The target is an HNH endonuclease signature motif containing protein from Morganellaceae.

Target sequence: MTKVQREKLRMLFGGKCAYCGCELPEKGWHADHLEPIVRKMTQDMEAAKKGQFKYKATGECYHPERDNEDNLVPACKSCNIYKSSNDIEAFRRIITSFAVNSLARTQSLRAATRFGILTVDESPVTFWFEKYQESTS

Starting minibinder: QEIDIDKLIDYFPKEIHEPLRNVVDYAEKHLPKKTTLEVEFPQDEDTKRRMTVEFVRDKDGKLKAFDKGVEDEPLQ

A model of the two together, with the target as the first chain:
């Protein structure tokens, strides 16, 4: 990807992460496949003999037809990691579940809820790209 | 973050589902206290990404999984 192509992508949704809407720095954000290409993995068989489970990408993928500019959106590092190779609806479910799952596992967060300091919105998340509107003159 | 073993495939990307099944099969057969899955791939032209999942058997013998997170390294 050229510097010009990368800057065009960064600005696609107003210079913000396609998902969470945070401002994107010049560096440290990723071109993310909106519909995942799903990499093929191979196992390190020497590690396997020792009970170690190490896998590496082969360079191939299950959906090579998705590897094109029309399937790229800009994402901050955090959202790129959380989305990984999940499709949009799987990613939506994962993000939407964060608060409930965190409360289930964390006594102090449950206490904060009981004292009214924290409230949970379980509504499905709406991503920035789904609500982004280009400026009108 | 702890993940219910019955929900592993729903939580992780499809590309690591076979690796996850292999680790779970190993853990059920050999009953280790701790096992780690490591998956590494190029994220983009300049970045290598490593994902780590830890499998731990609790004192009751129940297998639990923890997402240990993701590390990005420059390709140099």
């Amino acid at each position: 990807m050229t510097k010009v192509q990368r800057e065009k992508l960064r600005m696609l949704f107003g210079g913000k992460c396609a998902y969470c809407g945070c401002e994107l720095p010049e560096k440290g954000w990723h071109a993310d496949h909106l519909e995942p290409i799903v990499r093929k993995m191979t196992q390190d068989m020497e590690a396997a003999k020792k009970g170690q489970f190490k896998y590496k990408a082969t360079g191939e993928c299950y959906h090579p037809e998705r590897d094109n500019e029309d399937n790229l959106v800009p994402a901050c590092k955090s959202c790129n990691i959380y989305k990984s190779s999940n499709d949009i609806e799987a990613f939506r479910r994962i993000i939407t579940s964060f608060a409930v799952n965190s409360l289930a596992r964390t006594q102090s967060l449950r206490a904060a809820t009981r004292f009214g300091i924290l409230t949970v919105d379980e509504s499905p998340v709406t991503f920035w790209f789904e609500k982004y509107q280009e400026s009108t003159s | 973050q702890e993940i219910d073993i019955d929900k592993l495939i729903d939580y992780f990307p499809k590309e690591i589902h076979e690796p996850l099944r292999n680790v779970v099969d190993y853990a059920e057969k050999h009953l280790p206290k701790k096992t780690t899955l490591e998956v590494e791939f190029p994220q983009d032209e300049d970045t290598k990404r490593r994902m780590t999942v830890e499998f731990v058997r609790d004192k009751d013998g129940k297998l639990k999984a923890f997402d240990k997170g993701v590390e990005d390294e420059p390709l140099q």

Every structure and binding outcome here is a prediction from modeled interfaces, and none is measured.

## Candidate 1

Once E40W/E45N/M51E is adopted, the binder is predicted to hold the target far more loosely. Originally, binder Glu40 pairs its strand backbone with target Tyr55 and Ala57, and binder Glu45 hydrogen-bonds to target Met1. The variant finds no reliable placement, so we cannot single out a cause. The starting design remains the template, the one we build on until something beats it.

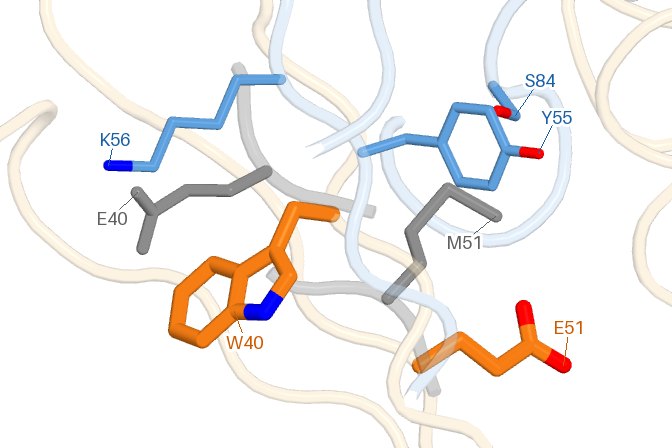
E40W and M51E overlaid on the earlier pose near target Tyr55, Lys56 and Ser84, with old side chains gray, new ones orange and target residues blue. Throughout, dashed lines are the polar contacts of just the one model drawn; the description keeps to bonds found in a majority of the models.

## Candidate 2

When F41L/M51L is modeled, the complex is essentially unaffected. Leucine at binder position 41 rests against target Arg39 and Met41 just as phenylalanine does, suggesting that a hydrophobic side chain suffices without a ring. Binder position 51 makes no lasting contact either way.

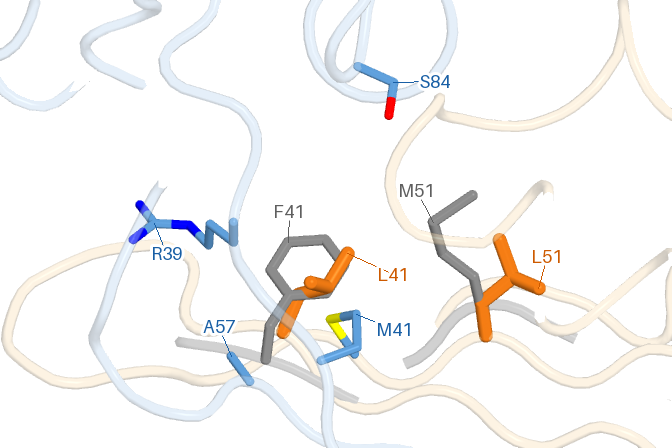
F41L/M51L with target Arg39, Met41, Ala57 and Ser84.

## Candidate 3

The N22D/T47V variant is expected to bind about as tightly as the template. The binder's helix loses the hydrogen bond from Asn22 to target Tyr55, while its new Val47 settles against target His30. The effects may cancel, or both may be small.

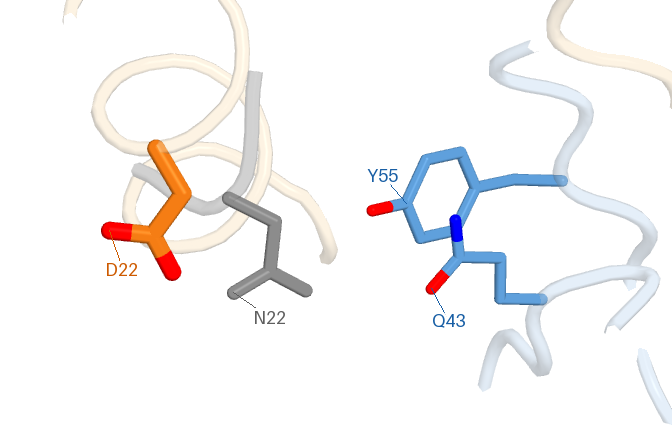
N22D with target Gln43 and Tyr55.

## Candidate 4

D46E/T47Y gives what is predicted to be a better binder than the template. In the binder's loop, the longer Glu46 reaches target Arg6. On its second strand, Tyr47 lies against target His30, which threonine only grazes, and hydrogen-bonds to the backbone of target Gly28. Binder Asp44 also gains a salt bridge to target Arg6. Extra reach plausibly helps, though we cannot divide the credit. Both mutations enter the template.

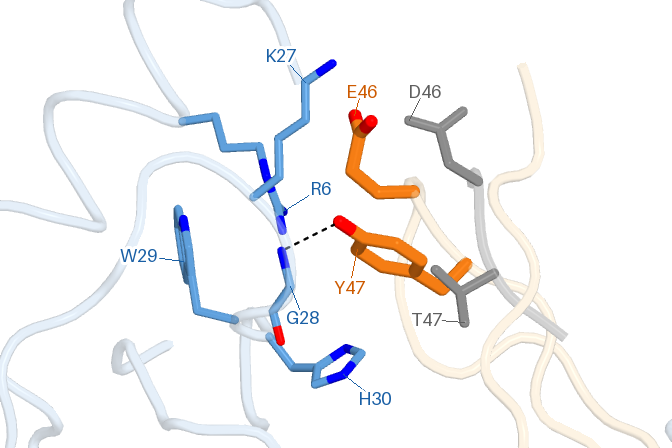
D46E/T47Y with target Arg6, Gly28 and His30.

## Candidate 5

With Y11L/E40D/D44E in place, predicted binding is far looser. In the template, binder Tyr11 touches target Tyr82 and Phe98, and binder Asp44 engages target Arg6 and Ala31. Both acid swaps preserve charge, so length may matter, but there is no trustworthy model of this complex to tell us.

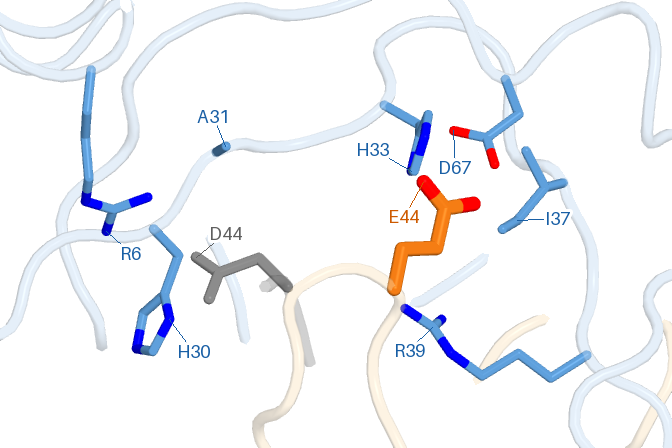
D44E overlaid on the earlier pose, near target Arg6, His30 and Ala31.

## Candidate 6

When we model P19W/E38V/E40D, the complex is greatly destabilized. The template's Pro19 sits against target Tyr55, and its Glu38 forms a salt bridge with target Lys54, which valine cannot make. No dependable arrangement emerges, as with both earlier candidates that change binder Glu40. That position is a suspect, although it never changes alone.

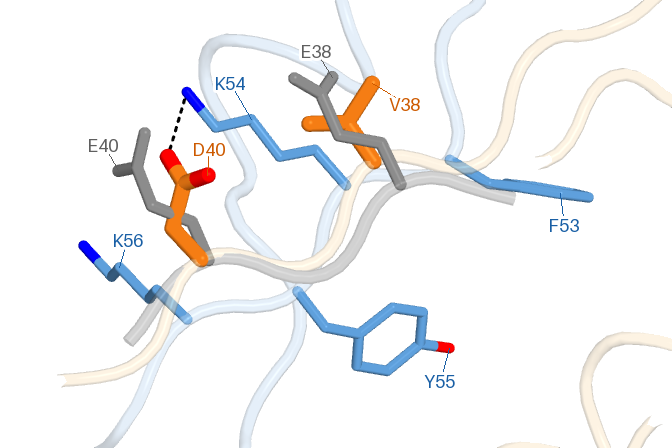
E38V and E40D with target Phe53, Lys54, Tyr55 and Lys56.

## Candidate 7

The K14Y/E38H variant is computed to bind much less tightly than the template. On the binder's helix, Tyr14 adds contacts around target Asp87. But binder His38 lacks the salt bridge to target Lys54, and its backbone pairs with target Gly51 and Phe53 instead of Phe53 and Tyr55. The binder docks differently, and the altered strand pairing may outweigh the gains.

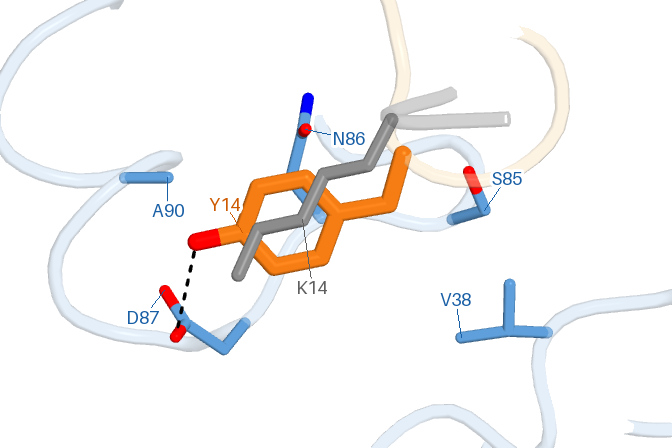
K14Y with target Ser85, Asn86, Asp87 and Ala90.

## Candidate 8

T35H/L37Y makes for a far poorer predicted binder. The template's Thr35 and Leu37 both lean on target Phe53, with the leucine also reaching target Tyr55. Now binder His35 disengages, binder Tyr37 keeps only the phenylalanine contact, and backbone bonds to target Tyr55 and Ala57 disappear. Perhaps the larger rings disturb the strand's fit.

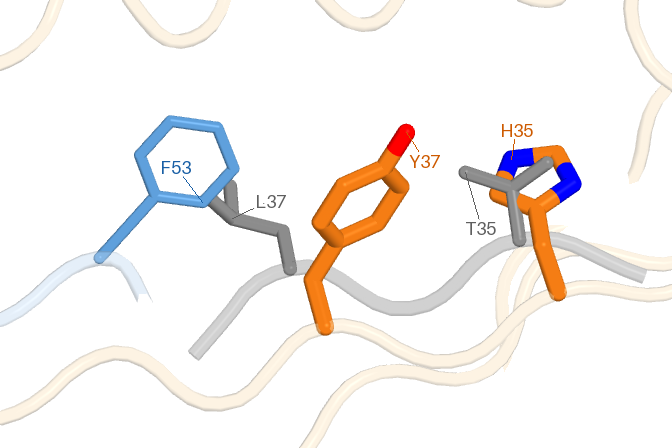
T35H/L37Y beside target Phe53, with the old binder overlaid on the new pose.

## Candidate 9

Once it carries Y11S/P19T/Y47W, the binder is expected to bind more loosely. Its Trp47 still covers target His30 but loses the hydrogen bond to target Gly28, plausibly for want of tyrosine's hydroxyl. Binder Ser11 gives up target Tyr82 and Phe98, while binder Thr19 keeps touching target Tyr55. Any of the three could contribute.

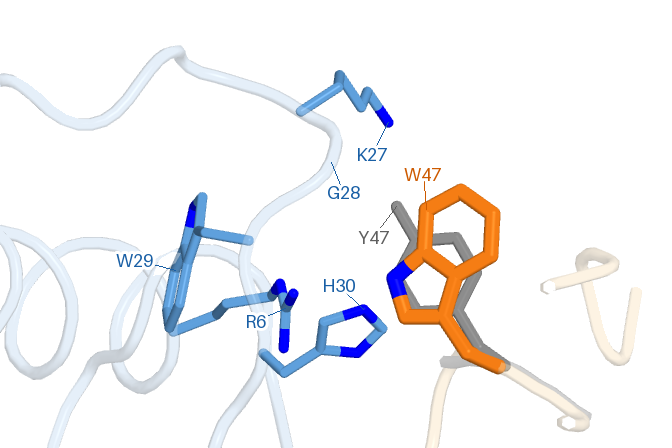
Y47W with target Gly28, Trp29 and His30.

## Candidate 10

Modeling D10E/F12A/Q43E leaves the complex about as stable as before. Binder positions 10 and 12 let go of target Ile94 and Ser84. Binder Glu43 preserves glutamine's contacts with target His30, Arg39 and Asn80, which may explain why it is tolerated near the like charge of target Asp32.

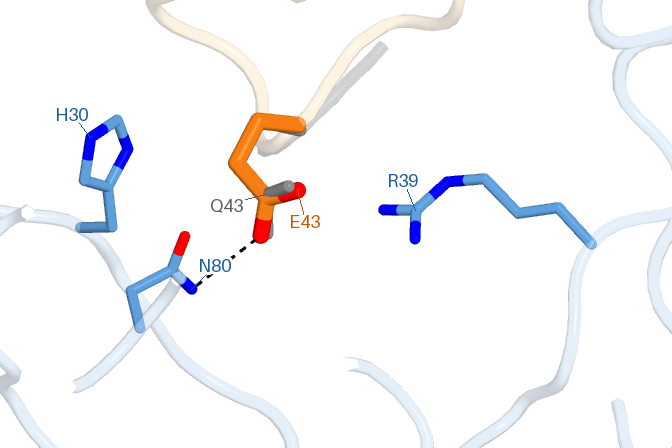
Q43E with target His30, Arg39 and Asn80.

## Candidate 11

The V39L/D72S variant is predicted to bind far less tightly than the template. Binder Leu39 makes fuller contact with target Met41 and Tyr55, but binder Ser72 loses aspartate's hydrogen bond to target His30 and salt bridge to target Lys77. The binder shifts, and its Asp44 loses its bonds to target Arg6 and Ala31. Either added bulk or the missing acid could be responsible.

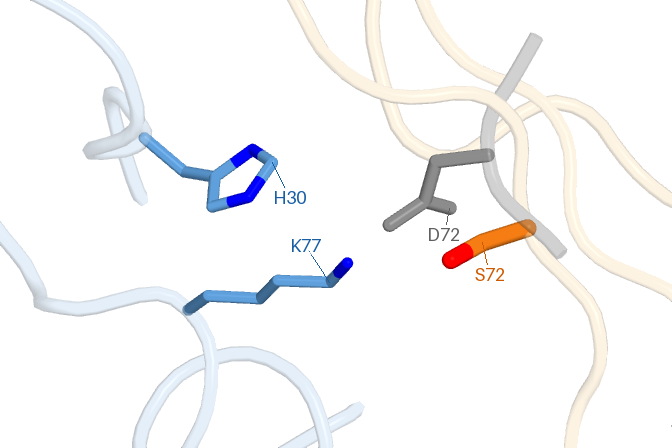
D72S with target His30 and Lys77.

## Candidate 12

E38S/P42W/V70F yields a much poorer binder in the prediction. In the template, binder Glu38 pairs with target Lys54, binder Pro42 bonds through its backbone to target Arg39, and binder Val70 rests on target Ile81. Two large rings might crowd these sites, but the variant's placement is too uncertain to say.

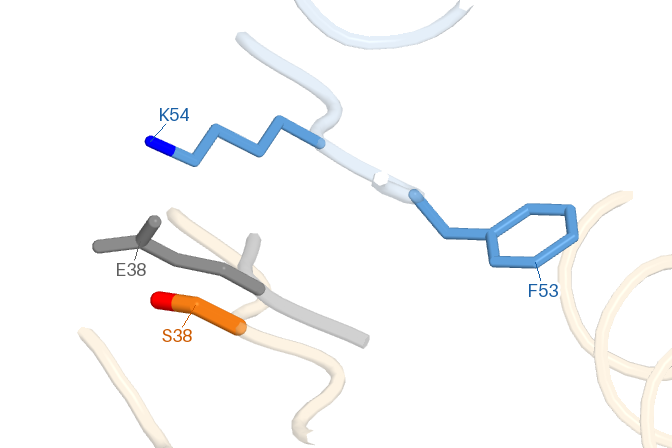
E38S overlaid on the earlier pose, beside target Phe53 and Lys54.

## Candidate 13

With D4L/Y11E adopted, the binder is predicted to bind much as before. Its position 4 is peripheral, and its Glu11 gives up tyrosine's contacts with target Tyr82 and Phe98. That patch looks dispensable, which points toward the other mutations in candidates 5 and 9.

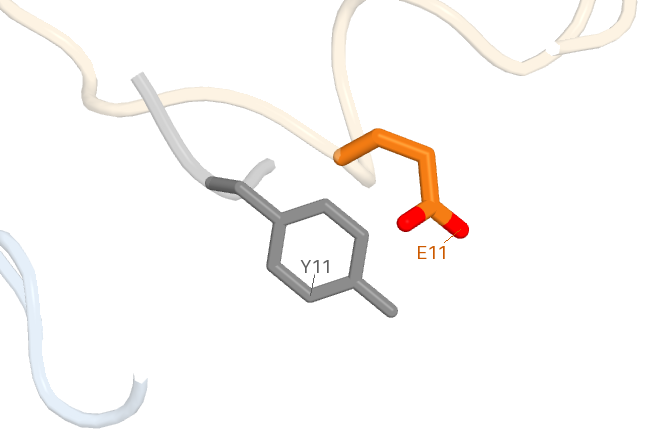
Y11E with the old binder overlaid on the new pose and no target residue near enough to draw.

## Candidate 14

When L31K/E45D/E73S is modeled, the complex is stabilized. Binder Asp45 stays against target Met1, and both it and binder Glu46 gain salt bridges to target Arg6. Binder positions 31 and 73 have no persistent target contact, so acids gathering around the arginine are the likeliest explanation, though E45D is not tested alone. All three mutations join the template.

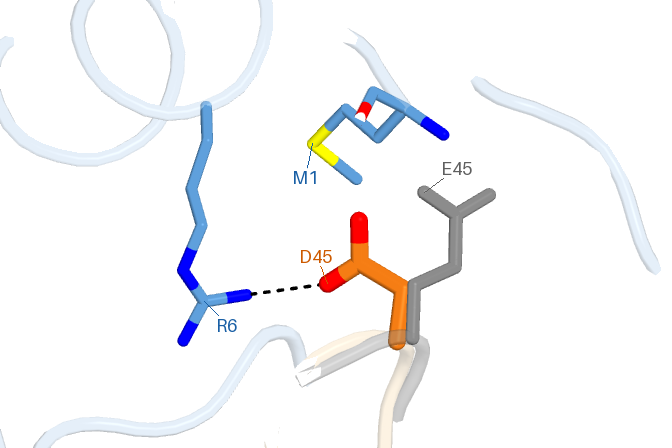
E45D with target Met1 and Arg6.

## Candidate 15

The K14E/V70I variant is expected to bind less tightly than this new template. Binder Glu14 touches target Val38 but loses the backbone hydrogen bond to target Ser85, while binder Ile70 keeps valine's contact with target Ile81. The lost bond may matter, though the two mutations cannot be separated.

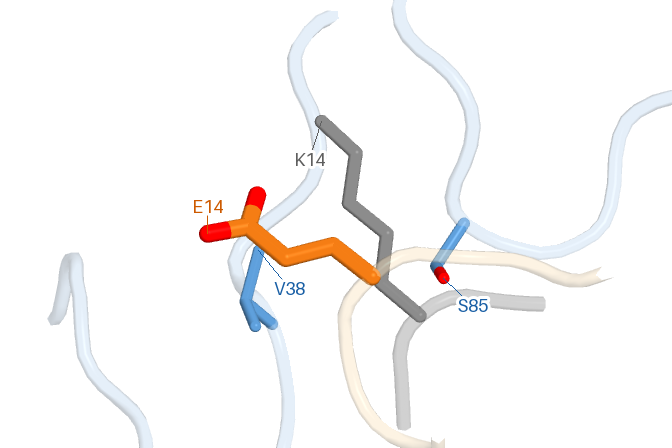
K14E with target Val38 and Ser85.

## Candidate 16

F12Y/M51Y gives a better predicted binder than the template. Binder Tyr12 only brushes target Ser84, and binder Tyr51, like methionine, has no lasting target contact, so their own contacts do not explain the gain. It may be indirect: binder Lys14 now nestles against target Val38 and Ser85, and binder Glu15 gains a salt bridge to target Arg39, although binder Asp72 loses its bridge to target Lys77. We keep both mutations.

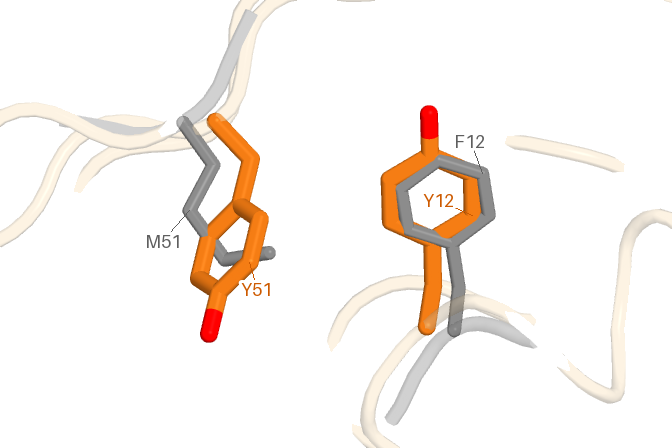
F12Y/M51Y, with no target residue near enough to draw.

## What this target wants

The best design combines F12Y/L31K/E45D/D46E/T47Y/M51Y/E73S and is predicted to bind far better than the start.

Final sequence: QEIDIDKLIDYYPKEIHEPLRNVVDYAEKHKPKKTTLEVEFPQDDEYKRRYTVEFVRDKDGKLKAFDKGVEDSPLQ

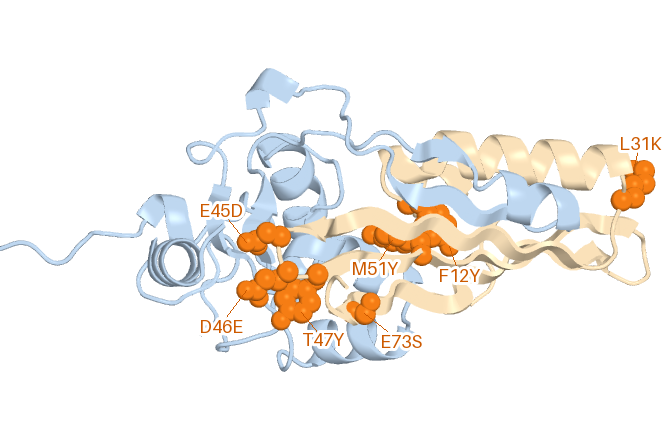
The final complex, with the target pale blue, the binder pale orange and side chains that differ from the start as orange spheres.

The predictions favor a binder strand whose Glu38 and Glu40 pair, backbone to backbone, with target Phe53, Tyr55 and Ala57. Around it, binder Pro19, Val23, Tyr26, Thr35, Leu37 and Val39 offer a largely nonpolar surface to target Phe53, Tyr55 and Met41. Binder position 41 appears to accept phenylalanine or leucine.

They also favor acids at binder positions 44 to 46 around target Arg6, and a tyrosine at 47, offering a ring to target His30 and a hydrogen bond to target Gly28. Binder Gln43, Arg49 and Asp72 supply polar contacts around target His30 and Asn80, while binder Lys14 and Glu15 hold the helix near target Ser85 and Arg39.

The predictions disfavor candidates that replace binder Glu38 or Glu40, enlarge side chains along that strand, or lose the bonds made by binder Asp44. Since every candidate changes several residues, these preferences remain inferences. Across them, the modeled gains come from adding contacts while the strand pairing stays in place.